A binder for this helix-turn-helix DNA binding domain protein from Caudoviricetes had to satisfy two kinds of chemistry at one site. Tryptophans on the target's loops offered broad hydrophobic faces, while charged side chains and backbone groups beside them called for polar partners.

Target sequence: MERRFLLQELRNEVWDIWVPPSQLHGLPESADSVDELREAIEKFANRQTWQWWRHFRIVTKDGGRVERWKTKPGRAVKIRRKS

Starting binder, a helical miniprotein of 94 residues: SEEEAEAVKREVKELLAEVLNLADEFQAIADKPGYSLSVLRSIERGVKSKIERIEELKEENKDDPKLRDIIKRVLKQAKRYLRFIEDELKKLEQ

The binder met the target with helices 1 and 3. At one end, its Lys9, Lys13, Ile70, Arg73 and Val74 gathered around target Val14 and Trp15. In the middle, binder Asp24 and Arg80 formed salt bridges with target Arg11 and Glu13, respectively. At the other end, binder Ala23, Gln27, Tyr81 and Phe84 faced target Trp50 and Trp52. All structures and effects on binding described here came from computation, not from experiment. Each mutant was made from, and compared with, the best binder up to that point, called the baseline.

The first mutation was Lys13 to Met, at a helix 1 position that rested against target Trp15. Predicted affinity decreased. Methionine kept the tryptophan contact, but the far end of the interface rearranged: binder Arg80 left target Trp52 and binder Tyr81 left target Trp50, while helix 1 picked up other contacts. A more hydrophobic side chain apparently offered no advantage over the aliphatic stem of lysine.

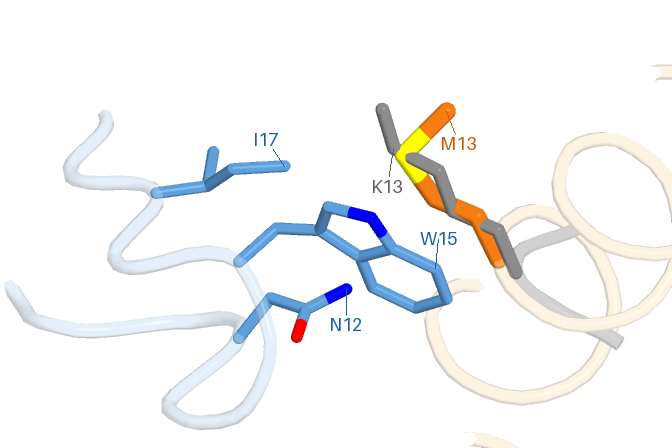
Lys13 to Met beside target Asn12, Trp15 and Ile17, with the old side chain in gray, the new one in orange and target residues in blue. Only one of the repeated predictions is pictured each time, with dashes for its possible hydrogen bonds; the text follows the consensus of the predictions, so the two can differ.

Leu16 to Ala was combined with Arg73 to Tyr. The leucine, in helix 1, only grazed target Asn12, and the arginine, in helix 3, lay against target Val14. The calculation strongly disfavored the pair. No reliable bound arrangement emerged, so there were no new contacts to interpret, and neither mutation could be singled out.

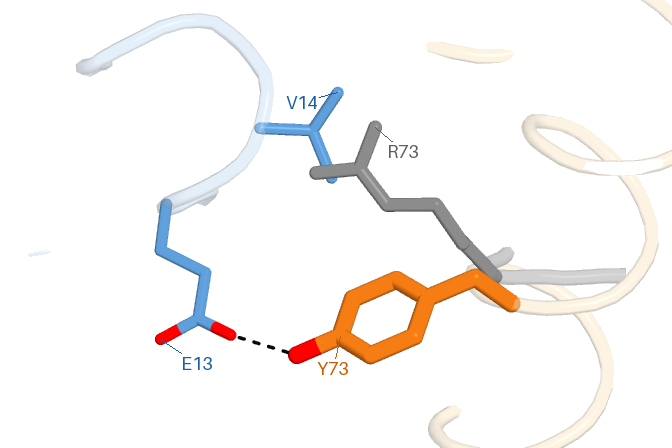
Arg73 to Tyr, with target Glu13 and Val14.

Leu16 to Lys altered that same light contact with target Asn12 on its own. This mutant was predicted to bind much more weakly, and it too could not be placed on the target with confidence. Since the leucine hardly reached the target, it may have mattered for packing the binder's helices, a role poorly suited to a charged residue.

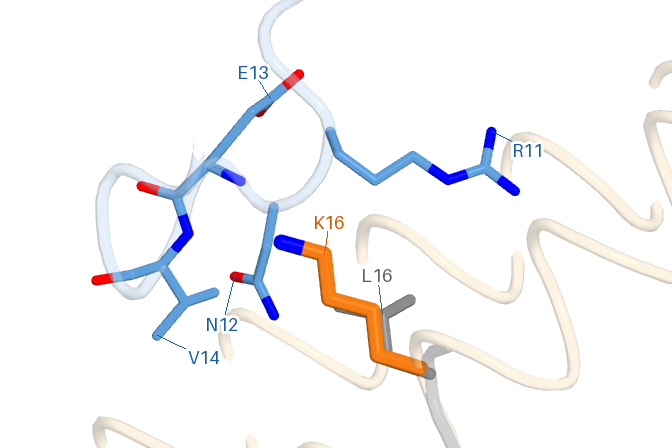
Leu16 to Lys, laid onto the baseline's pose near target Arg11, Asn12, Glu13 and Val14.

Leu16 to Ile put a side chain of equal size and different branching next to target Asn12. Predicted affinity was lower. Isoleucine still brushed that asparagine, but binder Gln77 lost its hydrogen bonds to the backbone of target Arg11 and Glu13, and new contacts along helix 1 did not compensate. The shape of residue 16 may therefore have influenced how helix 3 met the target.

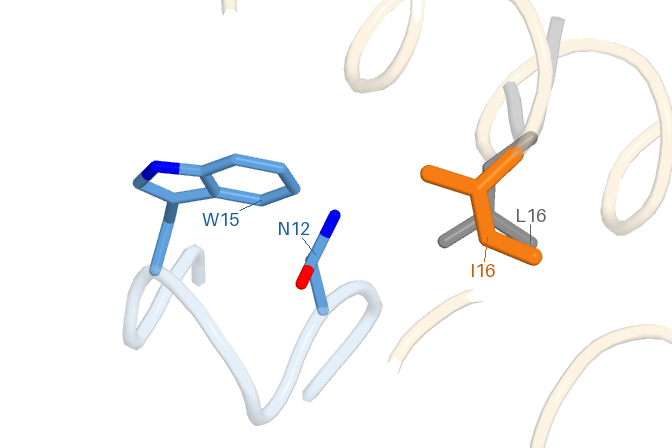
Leu16 to Ile, with target Asn12 and Trp15.

Leu16 to Thr and Arg73 to Met together changed the residues near target Asn12 and Val14, respectively. The combination was expected to hurt binding. Both replacements preserved the local contacts, yet binder Gln77 no longer bonded to the backbone of target Arg11. This fitted a preference for leucine at position 16, although the methionine could also have contributed.

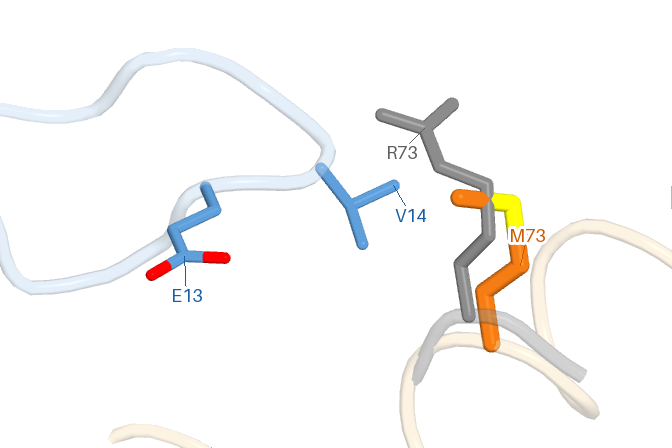
Arg73 to Met, with target Glu13 and Val14.

Ala23 to Trp and Phe26 to Tyr both fell in helix 1, where the alanine touched target Trp50 and the phenylalanine had no lasting target contact. Predicted affinity increased greatly, and this mutant became the baseline. Trp23 reached both target Trp50 and Trp52, whereas Tyr26 stayed clear of the target. A few contacts disappeared, including the hydrogen bond from binder Gln27 to target Thr49. An indole in place of a methyl group plausibly buried much more of the target's aromatic patch, but the two mutations were never separated, so the gain belonged to the pair.

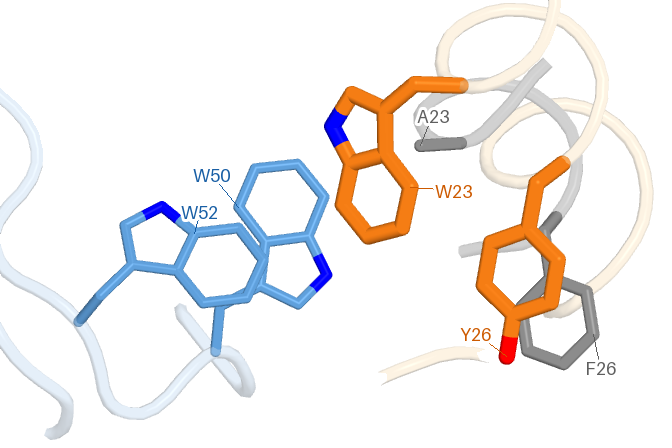
Ala23 to Trp and Phe26 to Tyr, with target Trp50 and Trp52.

With Trp23 and Tyr26 carried forward, Glu52 to Arg reversed a charge in binder helix 2, at a position with no persistent target contact. Predicted affinity was essentially unchanged, and the mutation was not kept. The arginine found no partner on the target either, which probably explained the indifference.

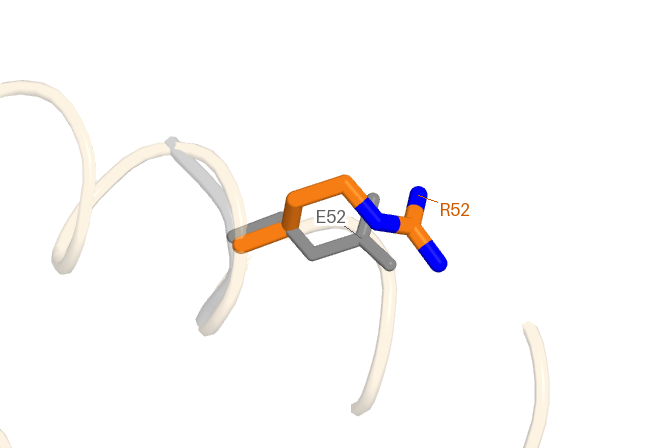
Glu52 to Arg, with no target residue near enough to be drawn.

Leu20 to Tyr came with Gln27 to Ala. In the baseline, these helix 1 residues lay against the target, the leucine at Arg11 and Asn12 and the glutamine at Trp50. The mutant was predicted to bind far more weakly. Tyr20 formed a hydrogen bond with target Glu9 and Ala27 still touched Trp50, but the salt bridge from binder Asp24 to target Arg11 was gone. The larger ring may have disturbed that arginine, though its effect could not be separated from that of the alanine.

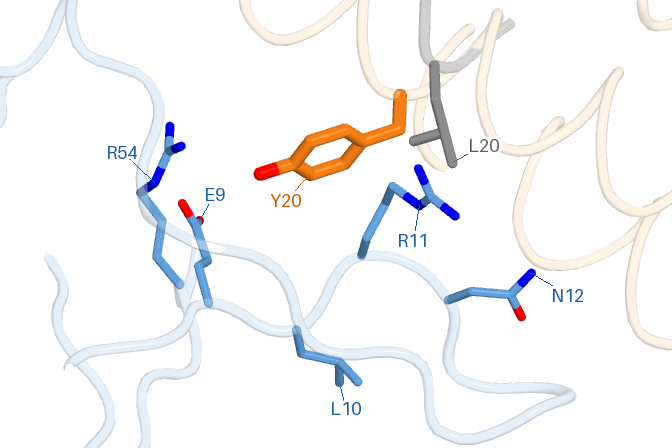
Leu20 to Tyr, with target Glu9, Leu10, Arg11, Asn12 and Arg54.

Lys76 to Arg exchanged one positive side chain for another at a helix 3 position that did not steadily engage the target. The calculation showed no clear preference, and the baseline stood. Arginine likewise remained out of contact, so the interface presumably had little to respond to.

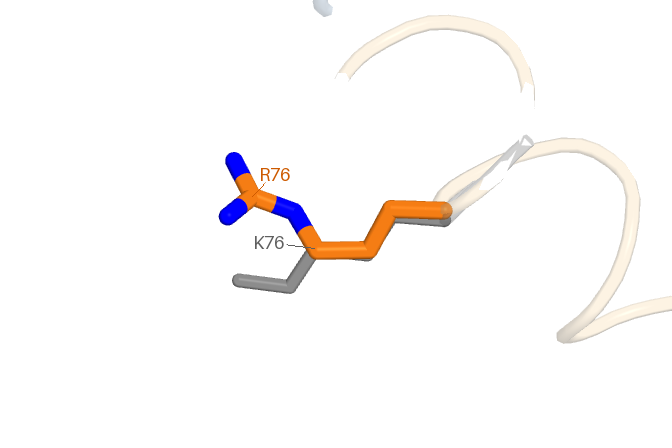
Lys76 to Arg, with no target residue within drawing distance.

Tyr81 to Glu replaced a helix 3 ring that leaned on target Trp52. This mutation was disfavored by the calculation. Glutamate made no stable contact with the target, suggesting that a short, charged side chain could not stand in for an aromatic surface against the indole.

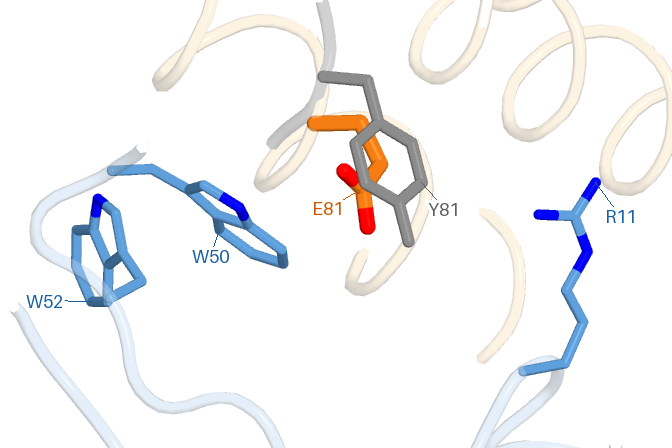
Tyr81 to Glu, with target Arg11, Trp50 and Trp52.

Leu20 to Asn was paired with Arg80 to Lys. The leucine covered target Arg11 and Asn12, while the arginine, in helix 3, formed a salt bridge with target Glu13 and lay along target Trp52. Predicted affinity fell steeply. Asn20 stayed against Arg11 and bonded to its backbone, but Lys80 held neither of the arginine's partners, and binder Gln77 lost its hold on Glu13. Positive charge alone seemed insufficient to preserve the contacts at position 80, although either mutation could have driven the decline.

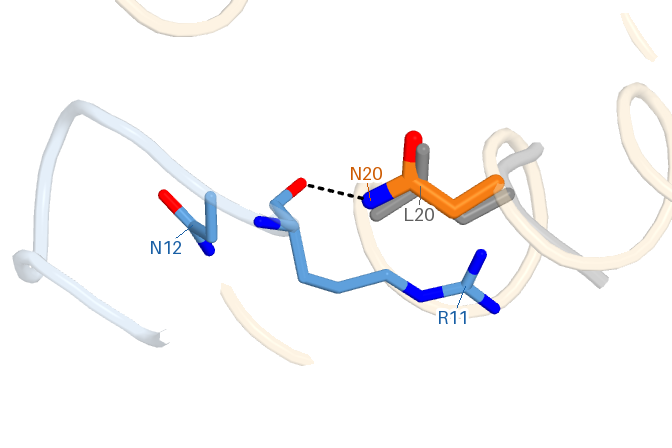
Leu20 to Asn, with target Arg11 and Asn12.

Leu20 to Gln changed only the residue that sat against target Arg11 and Asn12. It was expected to hurt binding badly. Glutamine made hydrogen bonds with Arg11, including to its backbone, but no longer pressed against Asn12. The likely lesson was that an added hydrogen bond need not repay the loss of a well-fitting nonpolar side chain, because an amide must give up water to enter an interface.

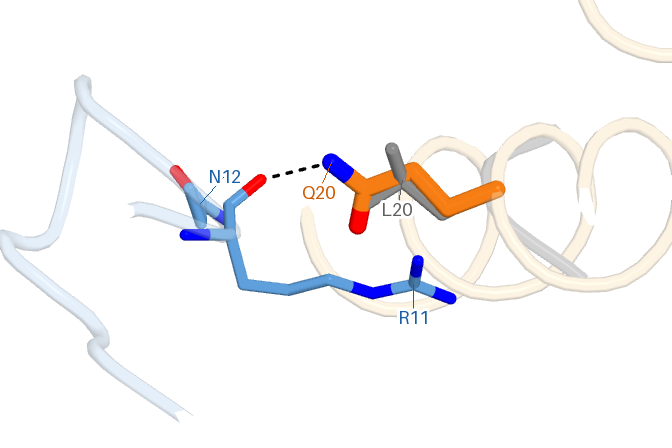
Leu20 to Gln, with target Arg11 and Asn12.

Leu20 to Val shortened the side chain at target Arg11 and Asn12, and Gln27 to Phe, in the same mutant, enlarged the one at target Trp50. Predicted affinity was much lower. Phe27 spread across target His25, Phe44, Gln48 and Trp50, and binder Asp24 gained polar partners, while Val20 kept Arg11 but lost Asn12. A wider footprint was evidently not enough. The result was consistent with position 20 needing leucine's shape as well as its hydrophobicity, though a cost from Phe27 remained possible.

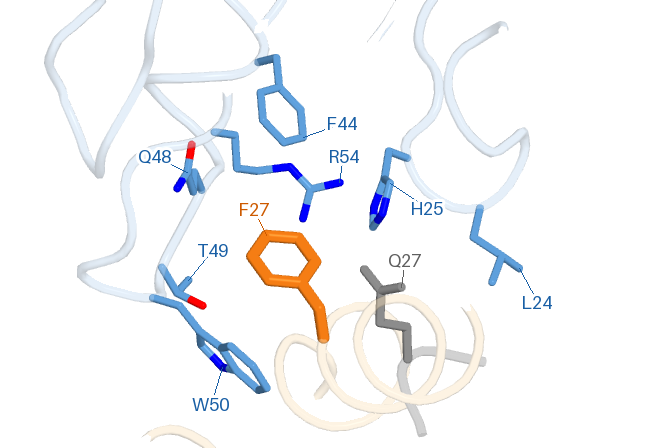
Gln27 to Phe, with target Leu24, His25, Phe44, Gln48, Thr49, Trp50 and Arg54.

Ile70 to Leu moved the branch point of a helix 3 side chain that touched target Trp15. The mutant was predicted to bind about as tightly as the baseline and was not adopted. Leucine reached target Val14 as well as Trp15, so this part of the site appeared to accept either shape without rewarding the extra contact.

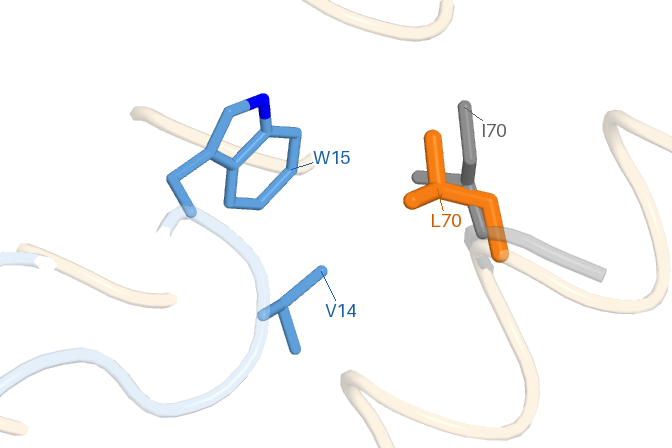
Ile70 to Leu, with target Val14 and Trp15.

Gln27 to Leu and Arg73 to Thr altered opposite ends of the interface, where the glutamine met target Trp50 and the arginine met target Val14. The calculation heavily disfavored this mutant. Each new residue retained its local partner, but binder Gln77 lost its hydrogen bonds to the target backbone and its packing against target Glu13. Damage to that polar center was a plausible cause, and it could not be assigned to one mutation.

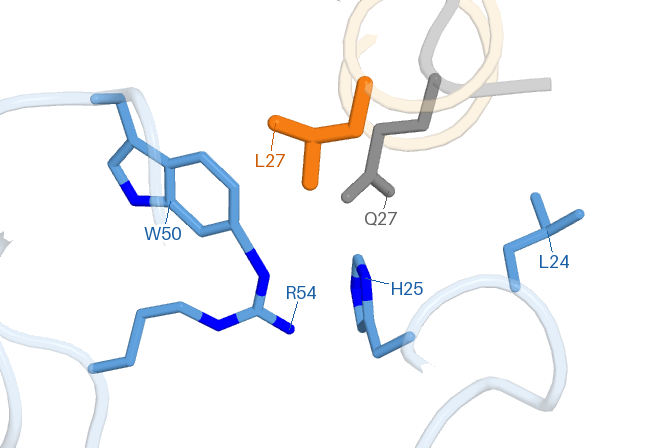
Gln27 to Leu, with target Leu24, His25, Trp50 and Arg54.

Gln77 to His changed the helix 3 residue that bonded to the backbone of target Arg11 and Glu13. Predicted affinity decreased. Histidine still touched Glu13 and formed a hydrogen bond with it, but the backbone bonds vanished, as did the salt bridge from binder Arg80 to that glutamate. Glutamine's flexible amide can donate and accept hydrogen bonds at once, probably in a geometry that the ring could not reproduce.

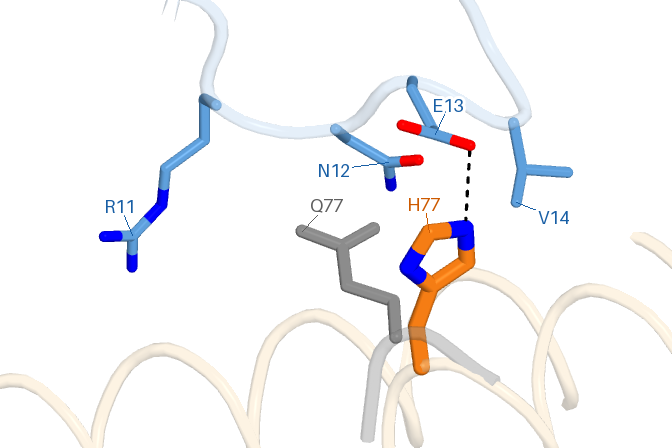
Gln77 to His, with target Arg11, Asn12, Glu13 and Val14.

Phe84 to Val placed a smaller hydrophobic residue where helix 3 met target Trp50 and Trp52. This mutant was predicted to bind more tightly and became the baseline. Valine maintained contact with both tryptophans, so the contacts alone did not explain the gain. One possibility was that, with binder Trp23 already on the same patch, a compact neighbor relieved crowding.

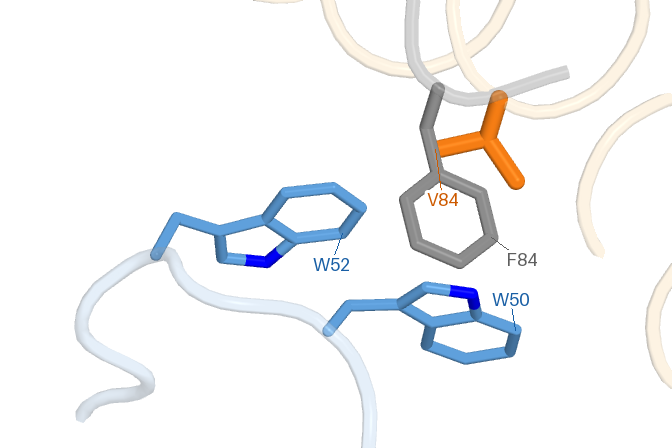
Phe84 to Val, with target Trp50 and Trp52.

Tyr81 to Arg was made with Val84 in place, while the tyrosine still rested on target Trp52. Predicted affinity dropped sharply. Arginine did not settle against the target, binder Gln77 traded its backbone hydrogen bonds for one to the side chain of target Glu13, and binder Arg80 lost its salt bridge. Since both charges had now been disfavored at position 81, the loss of the aromatic ring seemed a better explanation than the sign of the charge.

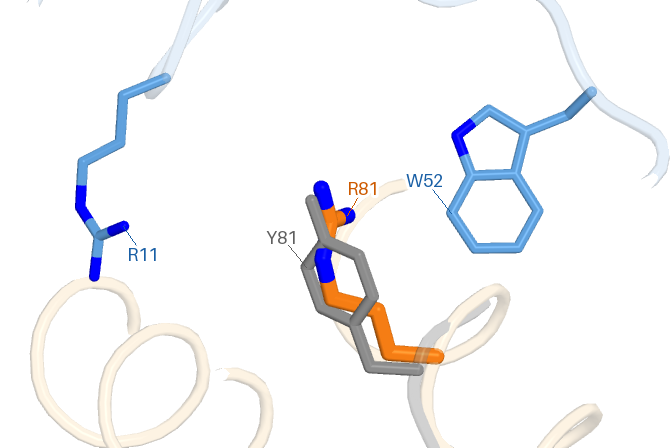
Tyr81 to Arg, with target Arg11 and Trp52.

The best design overall carried Ala23 to Trp, Phe26 to Tyr and Phe84 to Val. Its interface was modelled with confidence, and its predicted affinity was far higher than that of the starting binder.

Final sequence: SEEEAEAVKREVKELLAEVLNLWDEYQAIADKPGYSLSVLRSIERGVKSKIERIEELKEENKDDPKLRDIIKRVLKQAKRYLRVIEDELKKLEQ

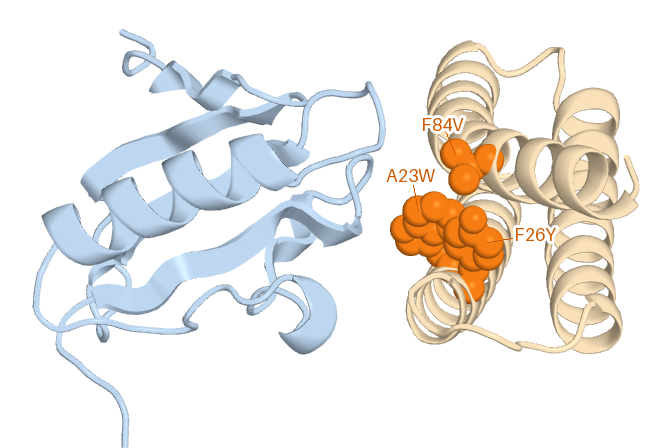
The whole final complex, with the target in pale blue, the binder in pale orange and the side chains that differ from the start as orange spheres.

The predictions favored a binder that covered target Trp50 and Trp52 with well-matched hydrophobic shapes: a large tryptophan at position 23, introduced together with Tyr26, an aromatic ring at 81 and a compact valine at 84. In the center, they favored keeping binder Leu20 against target Arg11 and Asn12, and binder Gln77 bonded to the target backbone. The best design also retained binder Asn21 and Asp24 as polar partners for target Arg11, and binder Arg80 for target Glu13. Around target Val14 and Trp15, binder Lys13, Ile70, Arg73 and Val74 supplied the packing, with leucine an equally acceptable choice at 70.

The calculations argued against replacing binder Leu16, despite its slight contact, against methionine at 13, and against either charge at 81. Every mutant with a polar, larger or smaller residue at position 20 was strongly disfavored, although only glutamine was tried alone. New contacts at the edges of the site were not predicted to help when the central salt bridges or backbone hydrogen bonds were lost along the way.